Minibinder variants against a bacterial isochorismatase hydrolase

The target is a bacterial isochorismatase hydrolase, possibly a single domain of it. The site is a largely hydrophobic patch on its helices, bordered by charged side chains and loops.

Target sequence: MTSSKLEVLTPANCQIIFIDHQPQMAFGVQSIDRQVLKNNTVALAKAAKVFNIPTIITTVETESFSGNTYPELLDVFPGQDILERTSMNSWDDQKVRDALQANGKKKVVVAGLWTEVCNNSFALCAMQEGDYEIYMVADASGGTSKEAHDYAMQRMIQAGVIPVTWQQVMLEWQRDWGRVKRPTPR

Starting minibinder, 89 residues: GFFQFLVRYIMAETLDEEAAAVAKYVKENILPNDDPDDIDEELIDQGELLLAIIEILLDDFKSKGKDKSPSYKLAEKLWDDVDDWLDAR

Structure prediction before any mutation:
């Protein structure tokens, strides 16, 4: 076993996935103030950029329903490939599974919409079928009601998903910065 | 401290505010520590991360066509100052 839930997140041991941060999905969020949720999500993305975390961004039904990824999120990762799907569960998309495997990190930080649908389905399948360790960023995720969000978080926790907040994730990365060599400047 | 700076930088709403946050931290916490006999590995680690942050900031200015603004030129100077500071270690 090359990973442990007692081992903290570091810039070297994790990857991050942003699930379905799209306007029509966000419009359905009632578990958290939508502006606060967007601010937290963008803050998490900026932190991931600072610490050079391997990043995956997914969308669902972009043209037919959900709209494009938030411009504010895209701005953090210029030229980032966006993994578009039509299935409910991003884990069912081979492109997503391939990206996770290519990044090669067992710890997966997850933020997304909706907590009780796409986040929950991805997390449980990724753990069971992919043997990934899931860190669900609860304050950068949103559900269609507080109850739906909270019960989905409880279900995921009972399955072994680790709940975190965006500042907690950044604090763990910052503490361990010296273990990851940065590229030579210029 | 440095974590509060990171929060301020990340939560800033504009590139000018990001540059100002970096400038303030560098001028108050990095550059004044110029004693070659006082080796602070934590401060050196901060300097290295600040170079990475400034490089991101410079790229963001360029991508928005603002690479002739006063804040862009400030960020360029800050990069040079932090790099020189690190080289003196």
């Amino acid at each position: 076993m090359t990973s442990s839930k007692l081992e903290v997140l570091t810039p070297a041991n994790c990857q991050i996935i942003f699930i379905d941060h799209q306007p029509q999905m966000a419009f359905g969020v009632q578990s958290i103030d939508r502006q606060v949720l967007k601010n937290n999500t963008v803050a998490l993305a900026k932190a991931a950029k600072v610490f050079n975390i391997p990043t995956i961004i997914t969308t669902v039904e972009t043209e037919s329903f959900s709209g494009n990824t938030y411009p504010e999120l895209l701005d953090v990762f210029p030229g980032q490939d966006i993994l578009e799907r039509t299935s409910m569960n991003s884990w069912d998309d081979q492109k997503v599974r391939d990206a996770l495997q290519a990044n090669g990190k067992k710890k997966v930080v997850v933020a997304g919409l909706w907590t009780e649908v796409c986040n929950n389905s991805f997390a449980l399948c990724a753990m069971q079928e992919g043997d990934y360790e899931i860190y669900m960023v609860a304050d950068a995720s949103g559900g269609t009601s507080k109850e739906a969000h909270d019960y989905a978080m409880q279900r995921m926790i009972q399955a072994g998903v680790i709940p975190v907040t965006w500042q907690q994730v950044m604090l763990e990365w910052q503490r361990d910065w010296g273990r990851v060599k940065r590229p030579t400047p210029r | 401290g440095f974590f509060q700076f990171l929060v301020r930088y990340i939560m800033a709403e504009t590139l000018d505010e990001e540059a100002a946050a970096v400038a303030k931290y560098v001028k108050e916490n990095i550059l004044p520590n110029d004693d070659p006999d006082d080796i602070d590995e934590e401060l050196i680690d901060q300097g290295e991360l600040l170079l990475a942050i400034i490089e991101i900031l410079l790229d963001d200015f360029k991508s928005k066509g603002k690479d002739k603004s006063p804040s862009y030129k400030l960020a360029e100077k800050l990069w040079d100052d932090v790099d020189d500071w690190l080289d003196a270690r």

In the starting design, binder helix 1 lays F2, F3, L6, I10 and M11 across a target surface that includes A43, A47, W166, M170, L171 and Q174. On helix 2, binder E18 forms a salt bridge with target K46. On helix 3, binder L49, I53 and I56 cover target K49, V50, F51 and W177. All structures and binding effects described here come from computation, not experiment. Each variant is built on the incumbent, the best design so far, and compared with it.

Given E48D/D83E, the model would expect essentially unaltered binding. On binder helix 3, E48 has a backbone hydrogen bond to target R182, while the shorter D48 forms a salt bridge with target K181, so one polar link may simply substitute for another. Position 83 on helix 4 makes no lasting contact either way, and binder W79 leaves target P185. The starting design remains the incumbent.

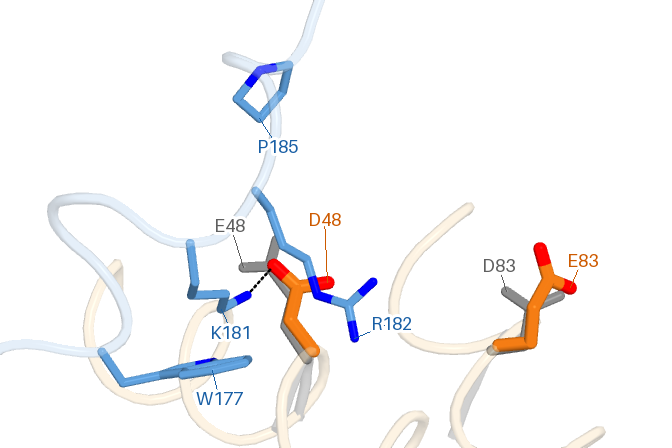
E48D/D83E near target W177, K181, R182 and P185, with old side chains gray, new ones orange and target residues blue. The close-ups each come from a single predicted structure, whose polar contacts are dashed; only those that persist from model to model count as bonds in the text.

The interface after A52R is plausibly more stable. On binder helix 3, A52 only grazes target R182, whereas arginine hydrogen-bonds to the backbone of target K49 and V50 and rests against N52. Its reach and hydrogen-bond donors likely outweigh the contacts that binder E55 and W79 lose around target P185 and R186. A52R is carried forward.

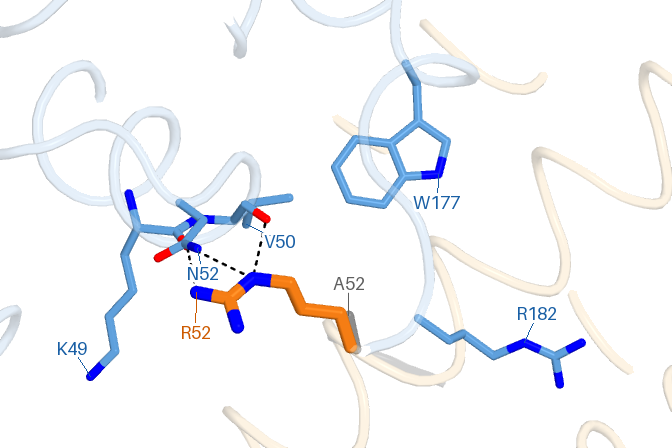
A52R with target K49, V50, N52, W177 and R182.

R52L, placed in the incumbent, is predicted to be highly unfavorable to binding. Leucine finds a hydrophobic contact with target W177, but gives up N52 and has no side-chain donors for the backbone of K49 and V50. This suggests that arginine contributes more than bulk. R52 stays.

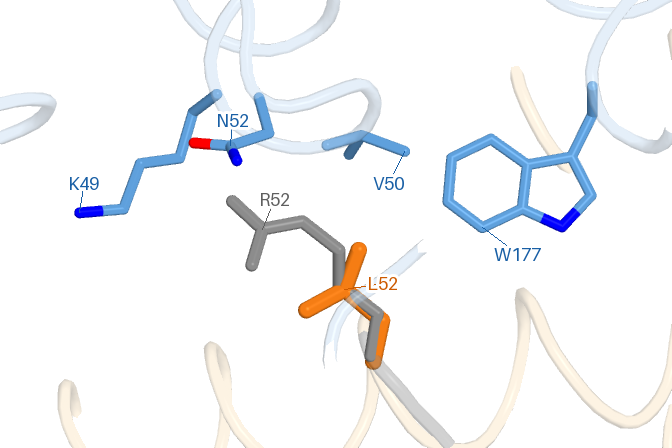
R52L with target K49, V50, N52 and W177.

The S63R variant probably binds better, according to the model. S63, further along binder helix 3, has no persistent partner. Arginine reaches the backbone of target D75 with a hydrogen bond and lies against P78, apparently extending the interface to a surface that serine is too short to touch. The incumbent now carries A52R/S63R.

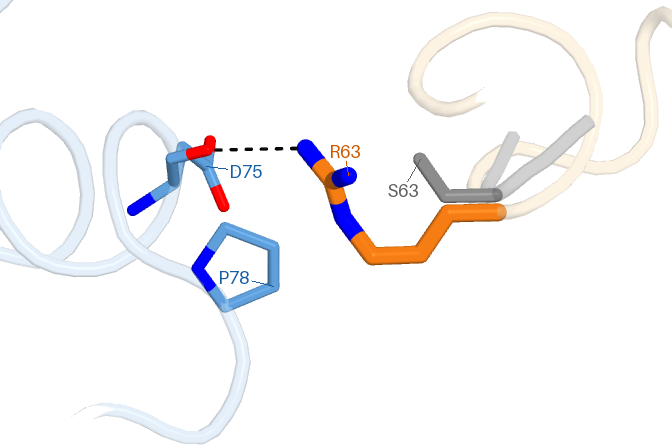
S63R with target D75 and P78.

Given R52Y/D83M, the model would expect diminished binding. Tyrosine leans on target V50 but loses arginine's hydrogen bonds to N52 and to the backbone of K49 and V50. Binder position 83 merely shifts from brushing target P185 to brushing T184. The lost hydrogen bonds are the likelier cause, in line with R52L, although this variant does not separate the mutations. Neither is kept.

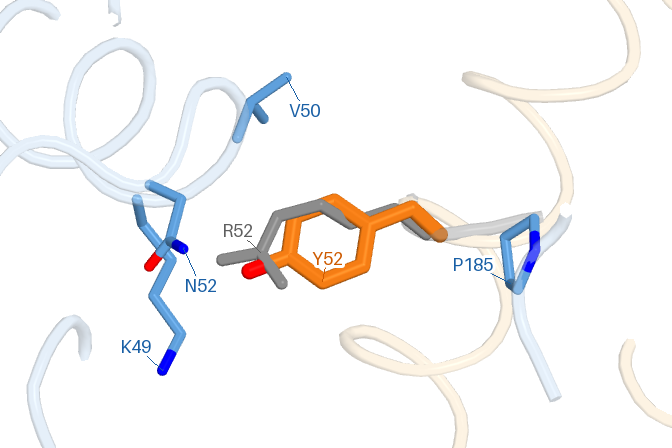
R52Y with target K49, V50, N52 and P185.

The interface after V7I/L49F is plausibly less stable. On binder helix 1, I7 meets target M170 more fully than valine does. On helix 3, F49 keeps target V50 and F51 but exchanges W177 for V180. Nearby, binder F2 moves from target Q174 to W177, binder Y9 engages target K46 and V50, and binder D45 loses a backbone hydrogen bond to target W177. The added bulk may disturb an already close fit, but neither mutation can be blamed alone. Both are dropped.

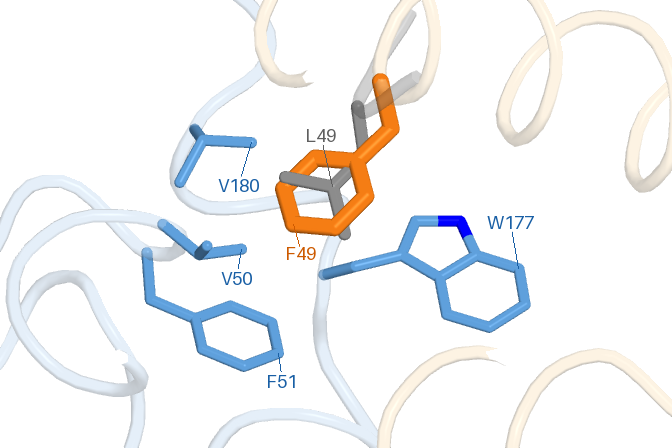
L49F with target V50, F51, W177 and V180.

In the model, L86W seems inconsequential for binding. Neither leucine nor tryptophan at this position on binder helix 4 keeps in touch with the target, so the large ring adds no interface. Binder D45 again loses its backbone hydrogen bond to target W177, here at little apparent cost. L86 stays.

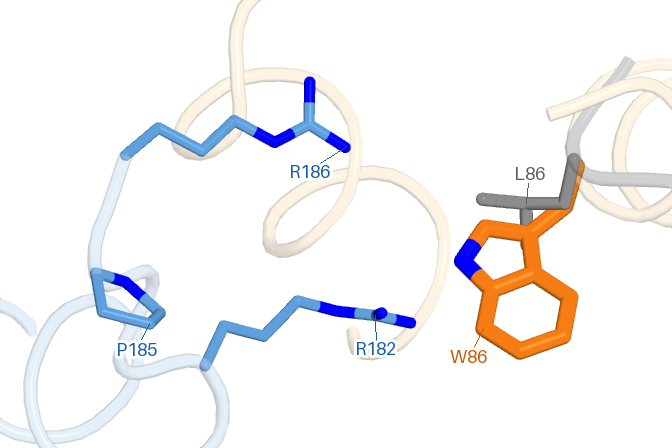
L86W with target R182, P185 and R186.

The A12E variant is predicted to bind about equally well. This binder loop residue hydrogen-bonds to target K46 through its backbone, which alanine and glutamate can both do. Binder V7 and I56 gain contact with target M170 and V50, respectively, without clear benefit. The incumbent is unchanged.

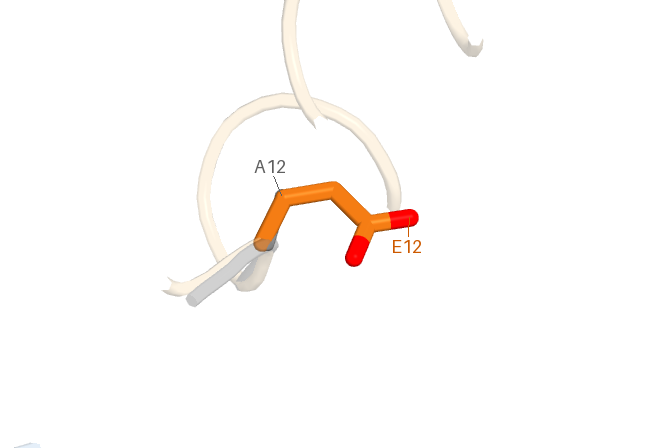
A12E, with no target residue near enough to draw.

Given F3V/I10V, the model would expect improved binding. Both mutations shrink hydrophobic side chains on binder helix 1. V3 keeps target L171 and releases M170. V10 still sits among target A43, K46, A47, W166 and M170, though without the backbone hydrogen bond to K46. On helix 3, binder R52 and I56 settle against target V50, and R52 leaves target N52. Smaller side chains may let the binder seat more snugly, but their separate contributions are unknown. Both join the incumbent.

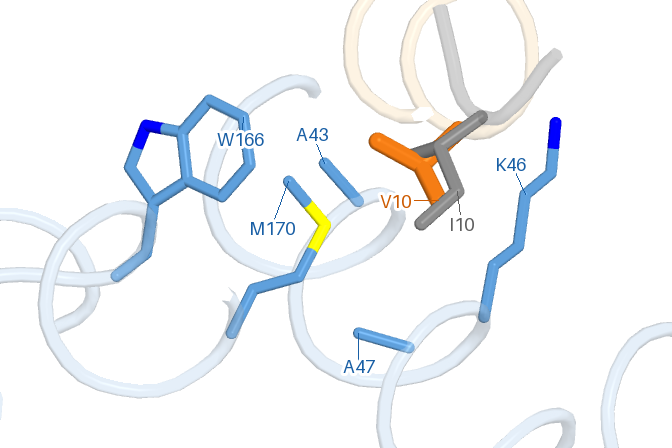
I10V with target A43, K46, A47, W166 and M170.

The interface after L6D/D45N is plausibly much less stable. Binder L6 lies against target M170 and Q174, and aspartate holds neither. On helix 3, N45 stays against target G178 and hydrogen-bonds to its backbone, but lacks the charge for D45's salt bridge to target R182. Binder V10 also loses target A47, and binder L49 loses target V50. A charge in the hydrophobic face and a broken ion pair could each contribute. The variant is discarded.

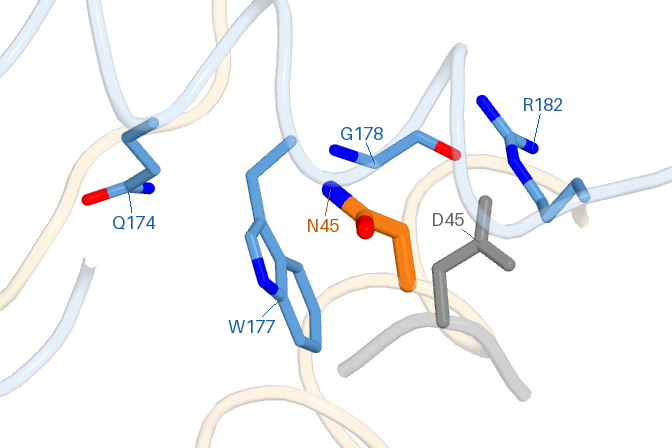
D45N with target Q174, W177, G178 and R182.

When modelled in the incumbent, Y9D seems unfavorable to binding. Y9 on binder helix 1 only skims target K46 and V50, and aspartate has no stable contact. The salt bridge between binder E18 and target K46 also disappears, so the tyrosine may matter indirectly, by supporting that pairing. Y9 is retained.

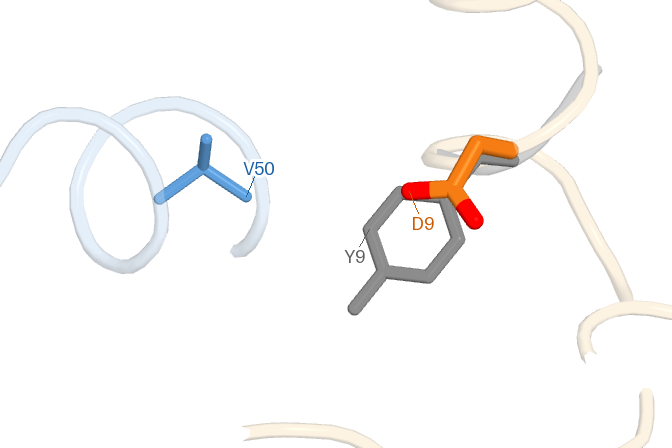
Y9D with target V50.

The D87Y variant is expected to bind about as well as the incumbent. On binder helix 4, D87 forms a salt bridge with target R186, while tyrosine finds no regular partner. Binder Y9 gains contact with target V50, and binder R52 with target N52. These gains may compensate, or the bridge may be worth little. D87 stays.

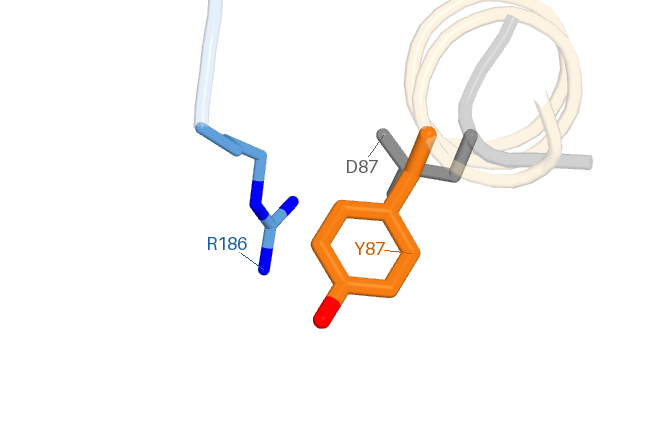
D87Y with target R186.

Given R52F, the model would expect weaker binding. Phenylalanine preserves the contact with target V50 but cannot hydrogen-bond to the backbone of K49 and V50, and binder R63 loses its bond to target D75 as well. As with leucine and tyrosine, hydrophobic contact appears a poor substitute for arginine's polar tip. R52 is kept.

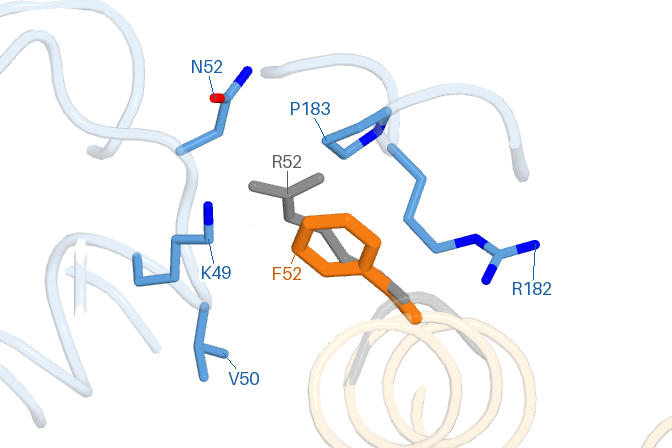
R52F with target K49, V50, N52, R182 and P183.

The interface after D87E is plausibly as stable as before. Glutamate keeps the negative charge yet loses the salt bridge to target R186, and nothing is gained elsewhere. Together with D87Y, this suggests that the pairing at the end of the target chain contributes little. The mutation is not adopted.

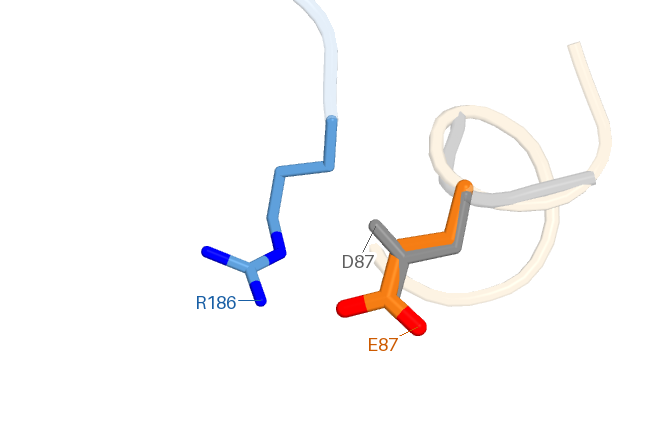
D87E with target R186.

E18L, placed in the incumbent, is predicted to be unfavorable to binding. Leucine on binder helix 2 cannot form the salt bridge to target K46 and finds no other lasting contact, although binder R52 regains target N52. This bridge, also lost with Y9D, may matter because it secures the edge of the hydrophobic patch. E18 stays.

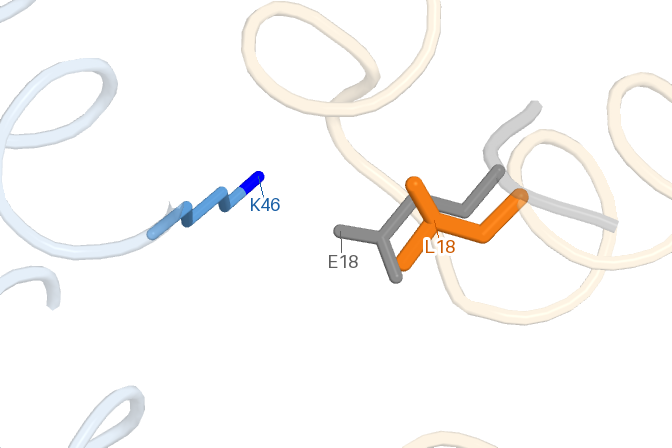
E18L with target K46.

The best design overall is F3V/I10V/A52R/S63R. It is predicted to bind far better than the starting design, and its interface is modelled with confidence.

Final sequence: GFVQFLVRYVMAETLDEEAAAVAKYVKENILPNDDPDDIDEELIDQGELLLRIIEILLDDFKRKGKDKSPSYKLAEKLWDDVDDWLDAR

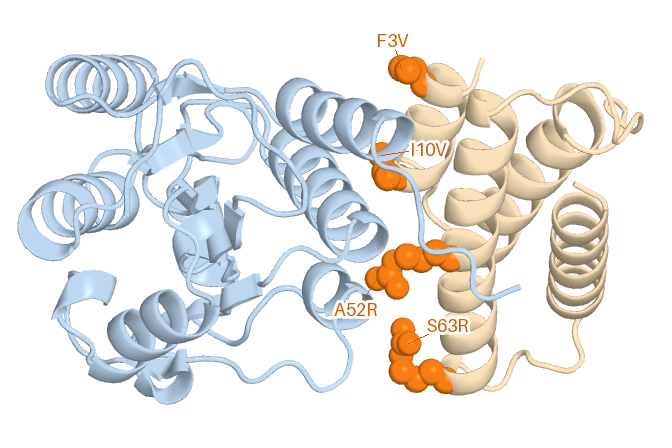
The final complex, with the target pale blue, the binder pale orange and side chains that differ from the start as orange spheres.

The predictions favor a binder with a close-fitting hydrophobic face. Binder V3, L6, V10 and M11 cover the target patch around A43, A47, W166, M170 and L171, while binder L49, I53 and I56 gather around target V50. Valines at binder positions 3 and 10 are favored as a pair, whereas enlarging positions 7 and 49 together is not.

Around that face, the predictions favor arginine at binder position 52 for the backbone of target K49 and V50, arginine at 63 for the backbone of target D75, and glutamate at 18 for target K46. The mutations tried at binder positions 12, 86 and 87, and the E48D/D83E pair, make little difference. The changes to avoid are leucine or an aromatic residue at 52, aspartate at 9, leucine at 18, and a charge at 6 combined with loss of the acid at 45.